# Sequence variants of a minibinder against CyaY

The binder covers a stretch of β-sheet and adjoining loops on CyaY, an iron-sulfur cluster assembly protein from Spongiibacteraceae. All structures and effects on binding described here are computed, not measured, and may be mistaken.

Target sequence: MNDVEFNDNIDDLFATIEDAVDELDADVDCEISGGVLTLQCPDGSALIFSRQTATRELWLAARSGGFHYVWQNDEWYCARTEQTLADMLTEISREQIGEALQLN

Starting binder: SKKEIVQMYYSILEVLLKKVKRSKLDPKLRQGLVDIIERALEDIEEVKDEVNSPKISQAIYKNALVAMRGETKKFKEEQAANQ

Folding the sequences together gives this model.
């Protein structure tokens, strides 16, 4: 995957997350700045999505720690947890936000 | 500087780790807090060279504090239930 495809996939993901956050009942602030998407969660924690262009990876900081995702098979996949971002984010958001943040 | 901000958060967490390791807390709670801080240090080390590393390091630090507060609350609830 080249840099253009990587950045397009990240831009699509950030737009999807923004839309999903708009559907939440919870008070979650979403900001995109400088290649980073930040969700300020009600418990004082954050969810931070950072593009890592040099390695073509997506990094996620959650209350439980950091996770790396690579684009494969048309999904963001974390080898360490053996989960897609969509599945893991559903679980993490229930914990940090109180509702599932569902990516389509 | 960006490097100075990242190093600041890393150093704060190192000091906190040493204090927790030397504490007289219950060994189960102490280990839970150590695990949280060590994960945060690993995460900062991983992102230290990124363009947004100061913002990300601040978030890692704040997330670690929230996680430590939760671990302490969970431990106290378990202790109360066992008495």
């Amino acid at each position: 995957m080249n840099d253009v495809e990587f950045n397009d996939n990240i831009d699509d993901l950030f737009a999807t997350i923004e839309d999903a956050v708009d559907e939440l009942d919870a008070d979650v602030d979403c900001e995109i700045s400088g290649g980073v998407l930040t969700l300020q969660c009600p418990d004082g924690s954050a969810l931070i999505f950072s593009r890592q262009t040099a390695t073509r990876e997506l990094w996620l900081a959650a209350r439980s720690g950091g996770f790396h995702y690579v684009w494969q098979n048309d999904e963001w996949y974390c080898a360490r947890t053996e989960q897609t971002l969509a599945d893991m984010l559903t679980e993490i958001s229930r914990e940090q936000i109180g509702e599932a943040l569902q990516l389509n | 500087s960006k490097k100075e901000i990242v190093q600041m958060y890393y150093s704060i967490l190192e000091v906190l780790l040493k204090k927790v390791k030397r504490s007289k807390l219950d060994p189960k709670l102490r280990q839970g807090l150590v695990d949280i801080i060590e994960r945060a240090l690993e995460d900062i080390e991983e992102v230290k060279d990124e363009v947004n590393s100061p913002k990300i390091s601040q978030a890692i630090y704040k997330n670690a504090l929230v996680a430590m507060r939760g671990e302490t609350k969970k431990f106290k609830e378990e202790q109360a239930a066992n008495q």

Each step edits the template, the best design so far, and is judged against it.

1. Ala59Ser gives a poorer predicted binder. Both side chains reach from helix 3 to the target's Ile48, so the likely cost is placing a polar hydroxyl against a hydrocarbon surface. The template keeps alanine.

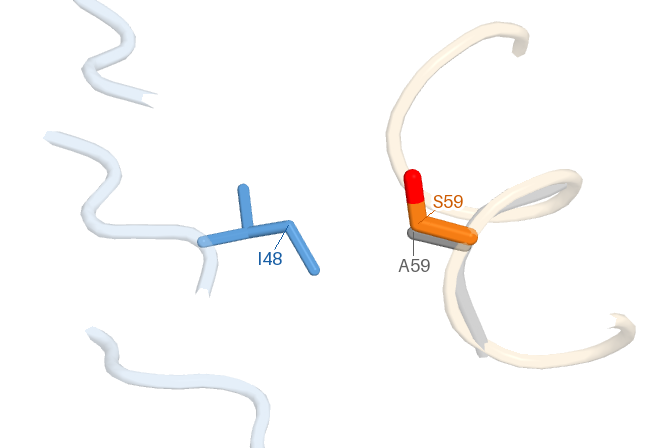
Ala59Ser beside target Ile48, with the old side chain gray, the new one orange and target residues blue. Here and below, any dashes link polar atoms that lie close in one sampled model; some don't hold up in repeat predictions, and the text doesn't count them.

2. Arg39Asp is predicted to bind far worse. In the template, this helix 2 arginine lies against target Gly65 and hydrogen-bonds to the backbone of Gly66. Aspartate might seem a better neighbor for the target's positive Arg80, but it is short and cannot donate that bond, which may explain why no reliable binding arrangement emerges.

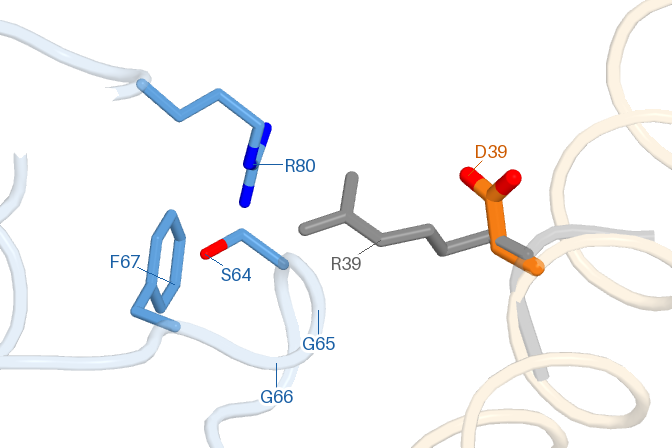
Arg39Asp with target Gly65, Gly66 and Arg80.

3. Arg39Trp + Ala59Tyr is expected to be a much weaker binder, and its placement is uncertain. Tryptophan may fail to reproduce arginine's bond to target Gly66, while tyrosine may be too large for alanine's place against target Ile48. Either edit could be responsible.

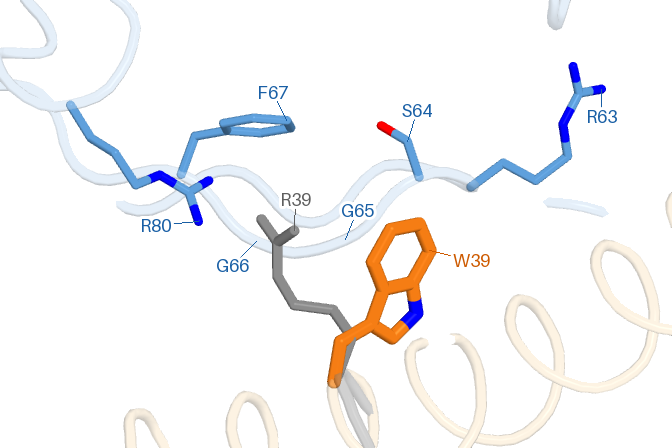
Arg39Trp, overlaid on the template's pose, near target Gly65, Gly66 and Arg80.

4. Ile56Leu + Val66Ser is predicted to destabilize the complex greatly. On helix 3 of the template, Ile56 meets target Ser50 and Trp59, and Val66 meets target Ser45 and Arg63. The variant has no dependable pose to inspect, though serine would offer less nonpolar surface than valine.

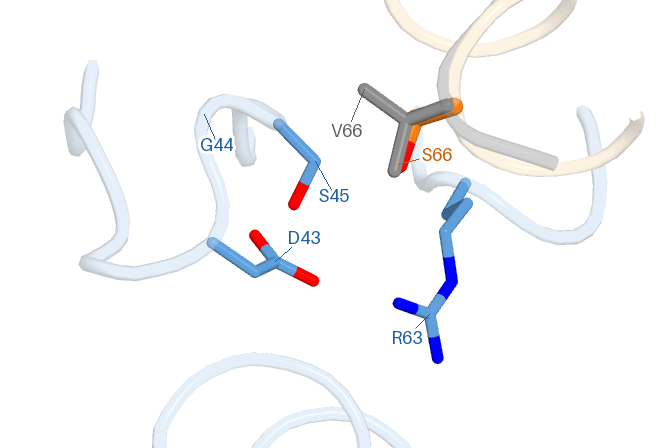
Val66Ser with target Gly44, Ser45 and Arg63.

5. Ile56Leu + Ile60Val is a better predicted binder and becomes the template. Leu56 retains the contacts with target Ser50 and Trp59, and the smaller Val60 still rests on Trp59. With the partners unchanged, the pair may simply fit the indole ring better. Since Leu56 is acceptable here, suspicion in step 4 shifts toward Val66Ser.

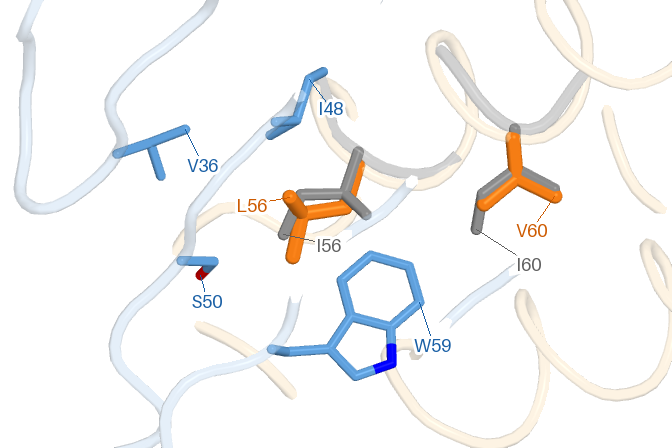
Ile56Leu + Ile60Val among target Val36, Ile48, Ser50 and Trp59.

6. Asp43Ser + Lys55Trp is predicted to bind much worse. The binder's Asp43, on helix 2, touches target Trp59 and hydrogen-bonds to the Gly66 backbone; serine only grazes them, and binder Arg39 also loses its bond to Gly66. Trp55 keeps lysine's contact with target Val36 and adds Thr38, while binder Ala67 reaches target Arg63. The added packing apparently cannot replace the backbone bonds.

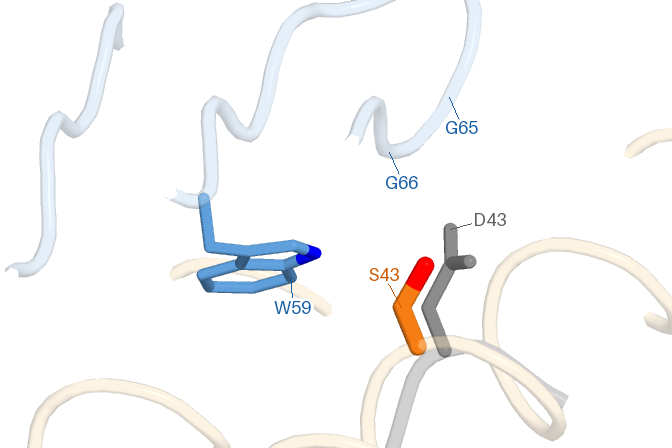
Asp43Ser with target Trp59, Gly65 and Gly66.

7. Val47Arg + Asn63Ile yields a far poorer predicted binder, with no trustworthy pose. The first edit puts a long, charged side chain where valine on helix 2 meets target Trp59. The second removes an amide on helix 3 that bonds to the backbone of target Ala46 and Ala62. Either could plausibly disrupt the interface.

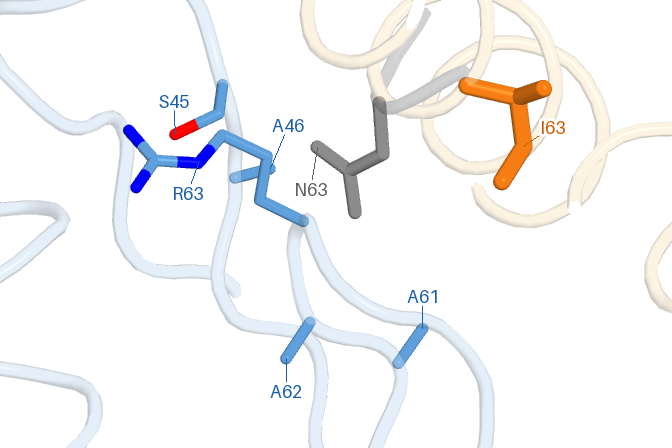
Asn63Ile, overlaid on the template's pose, near target Ala46, Ala62 and Arg63.

8. With Asn52Ile + Lys55Ala, the design is expected to be a much weaker binder. In the template, loop residue Asn52 hydrogen-bonds to the backbone of target Gly34, and both it and Lys55 lean on target Val36. The variant cannot be placed reliably, perhaps because isoleucine's side chain cannot form the bond and alanine has little reach.

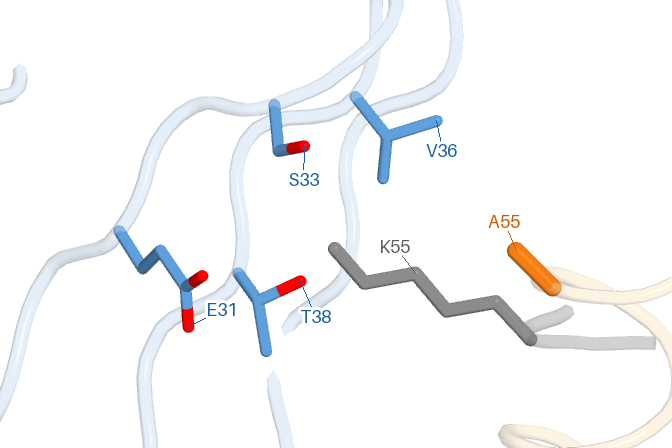
Lys55Ala with target Glu31, Ser33, Val36 and Thr38.

9. Val66Leu is predicted to destabilize the complex severely. Valine sits against target Gly44, Ser45 and Arg63, whereas leucine leaves the binding geometry unresolved. Both are nonpolar, so size or branching probably matters. Together with step 4, this suggests a site suited to a compact hydrophobic residue.

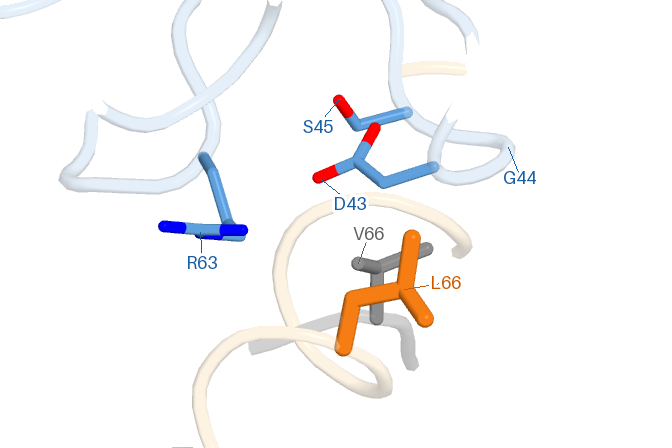
Val66Leu beside target Gly44, Ser45 and Arg63.

10. Asp43Gln + Lys55Leu is predicted to bind worse. Leucine preserves the contact with target Val36. Glutamine lies against target Gly65 and Gly66 but lacks aspartate's backbone bond, and binder Arg39 loses its hold on both glycines. As in step 6, the binder's Asp43 seems to help position Arg39, although both steps also change Lys55.

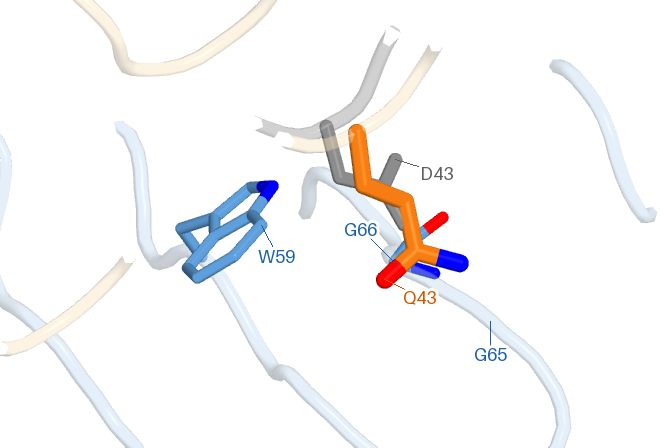
Asp43Gln with target Trp59, Gly65 and Gly66.

11. Glu50Asp is expected to be a stronger binder and is carried forward. Glutamate in this binder loop merely touches target Gln52, while aspartate, one methylene shorter, hydrogen-bonds to it. The charge is the same, so better placement of the carboxylate is the likely gain, even though binder Asp43 slips away from target Trp59.

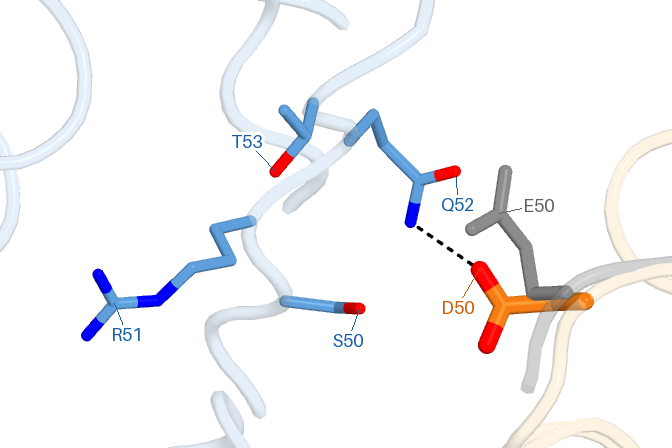
Glu50Asp with target Ser50, Arg51, Gln52 and Thr53.

12. Glu42Lys + Asp50Leu makes a poorer predicted binder. Position 42, on helix 2, has no lasting target contact in either form. Leu50 touches target Gln52 and Trp59, and the backbone of binder Val51 gains a bond to Gln52, but aspartate's bond is gone. That loss may explain the result, though the altered charge could contribute.

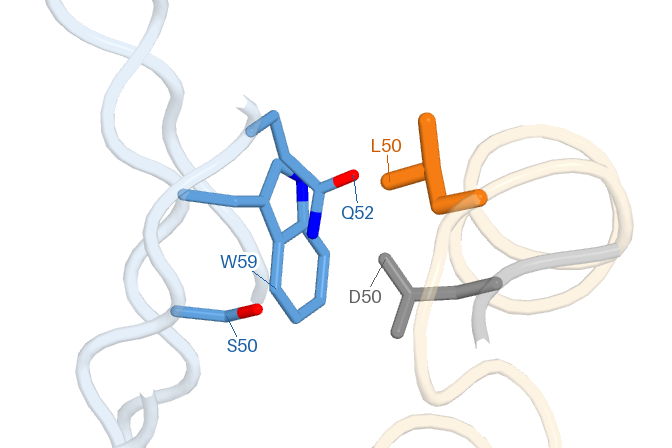
Asp50Leu with target Ser50, Gln52 and Trp59.

13. Ser11Asn + Ile12Lys is predicted to bind about as well as the template, which stays unchanged. Both positions lie on helix 1 and make no persistent contact with the target before or after, consistent with the neutral result.

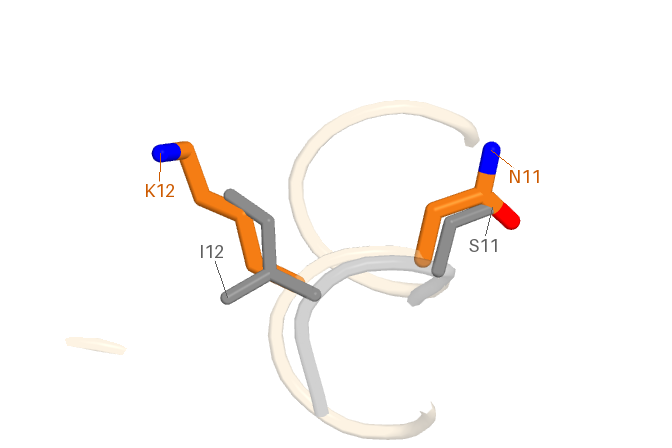
Ser11Asn + Ile12Lys, with no target residue near enough to draw.

14. Asp50Asn + Asn63Asp is expected to be a weaker binder. The binder adopts a different pose, in which position 50 no longer bonds to target Gln52 and position 63 leaves target Ala46 and Ala62. Although the shapes barely change, aspartate lacks asparagine's hydrogen-bond donor and may be costly to bury against backbone. The effects of the two edits cannot be separated.

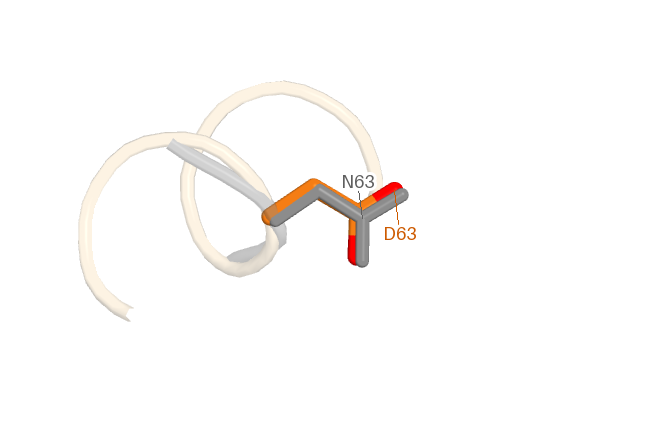
Asn63Asp, with the template overlaid on the variant's pose and no target residue near enough to draw.

15. Lys62Asn + Gly70Val is predicted to stabilize the complex, and both helix 3 edits enter the template. Position 62 trades a hydrogen bond to target Gln40 for one to the backbone of target Gly44. Val70 settles against target Arg63, where glycine had no steady contact. The benefit could come from either change or both.

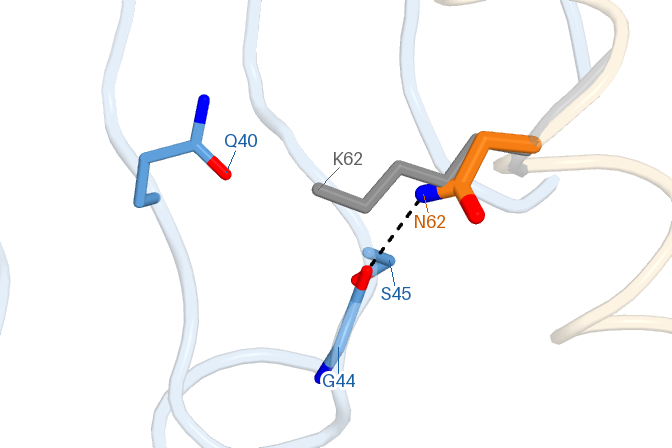
Lys62Asn with target Gln40, Gly44 and Ser45.

16. Arg39Tyr is a far poorer predicted binder, lacking any well-defined pose. The template's arginine lies along target Gly65 and Arg80 and bonds to the Gly66 backbone. As with aspartate and tryptophan, the replacement probably cannot match arginine's combination of flexible reach and hydrogen-bond donors.

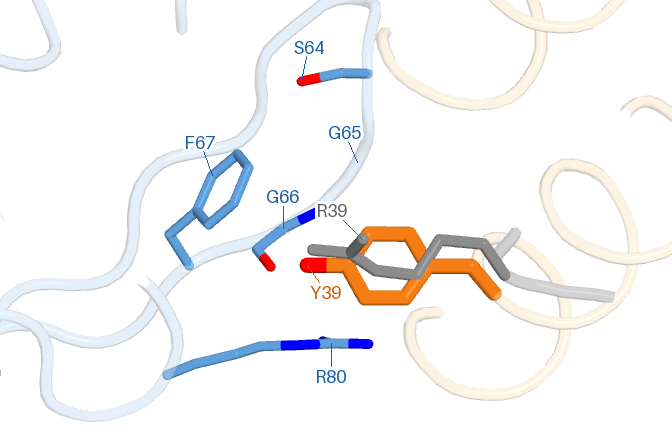
Arg39Tyr, overlaid on the template's pose, near target Gly65, Gly66 and Arg80.

The best design is the template from step 15, carrying Glu50Asp + Ile56Leu + Ile60Val + Lys62Asn + Gly70Val. It is predicted to bind far better than the starting design, and its interface is modelled with confidence.

Final binder: SKKEIVQMYYSILEVLLKKVKRSKLDPKLRQGLVDIIERALEDIEEVKDDVNSPKLSQAVYNNALVAMRVETKKFKEEQAANQ

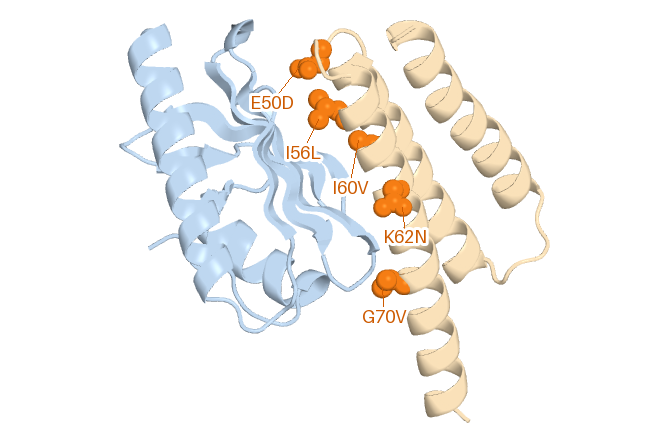
The final complex, with the target pale blue, the binder pale orange and side chains that differ from the start as orange spheres.

Against this target, the predictions favor a closely fitted nonpolar patch on binder helices 2 and 3. Val47, Leu56 and Val60 cover target Trp59, Ala59 meets target Ile48, and Val66 and Val70 lie against target Arg63. Around them, the favored polar side chains often bond to the target's backbone: binder Arg39 and Asp43 to Gly66, Asn52 to Gly34, Asn62 to Gly44, and Asn63 to Ala46 and Ala62. Binder Asp50 and the untested Glu46 add bonds to target Gln52 and His68, respectively.

The predictions disfavor replacing binder Arg39, despite the like charge nearby, as well as putting serine at position 59 or leucine at position 66. Paired edits also argue, less directly, against giving up the hydrogen bonds at binder positions 43, 50, 52 and 63, even in exchange for more nonpolar contact.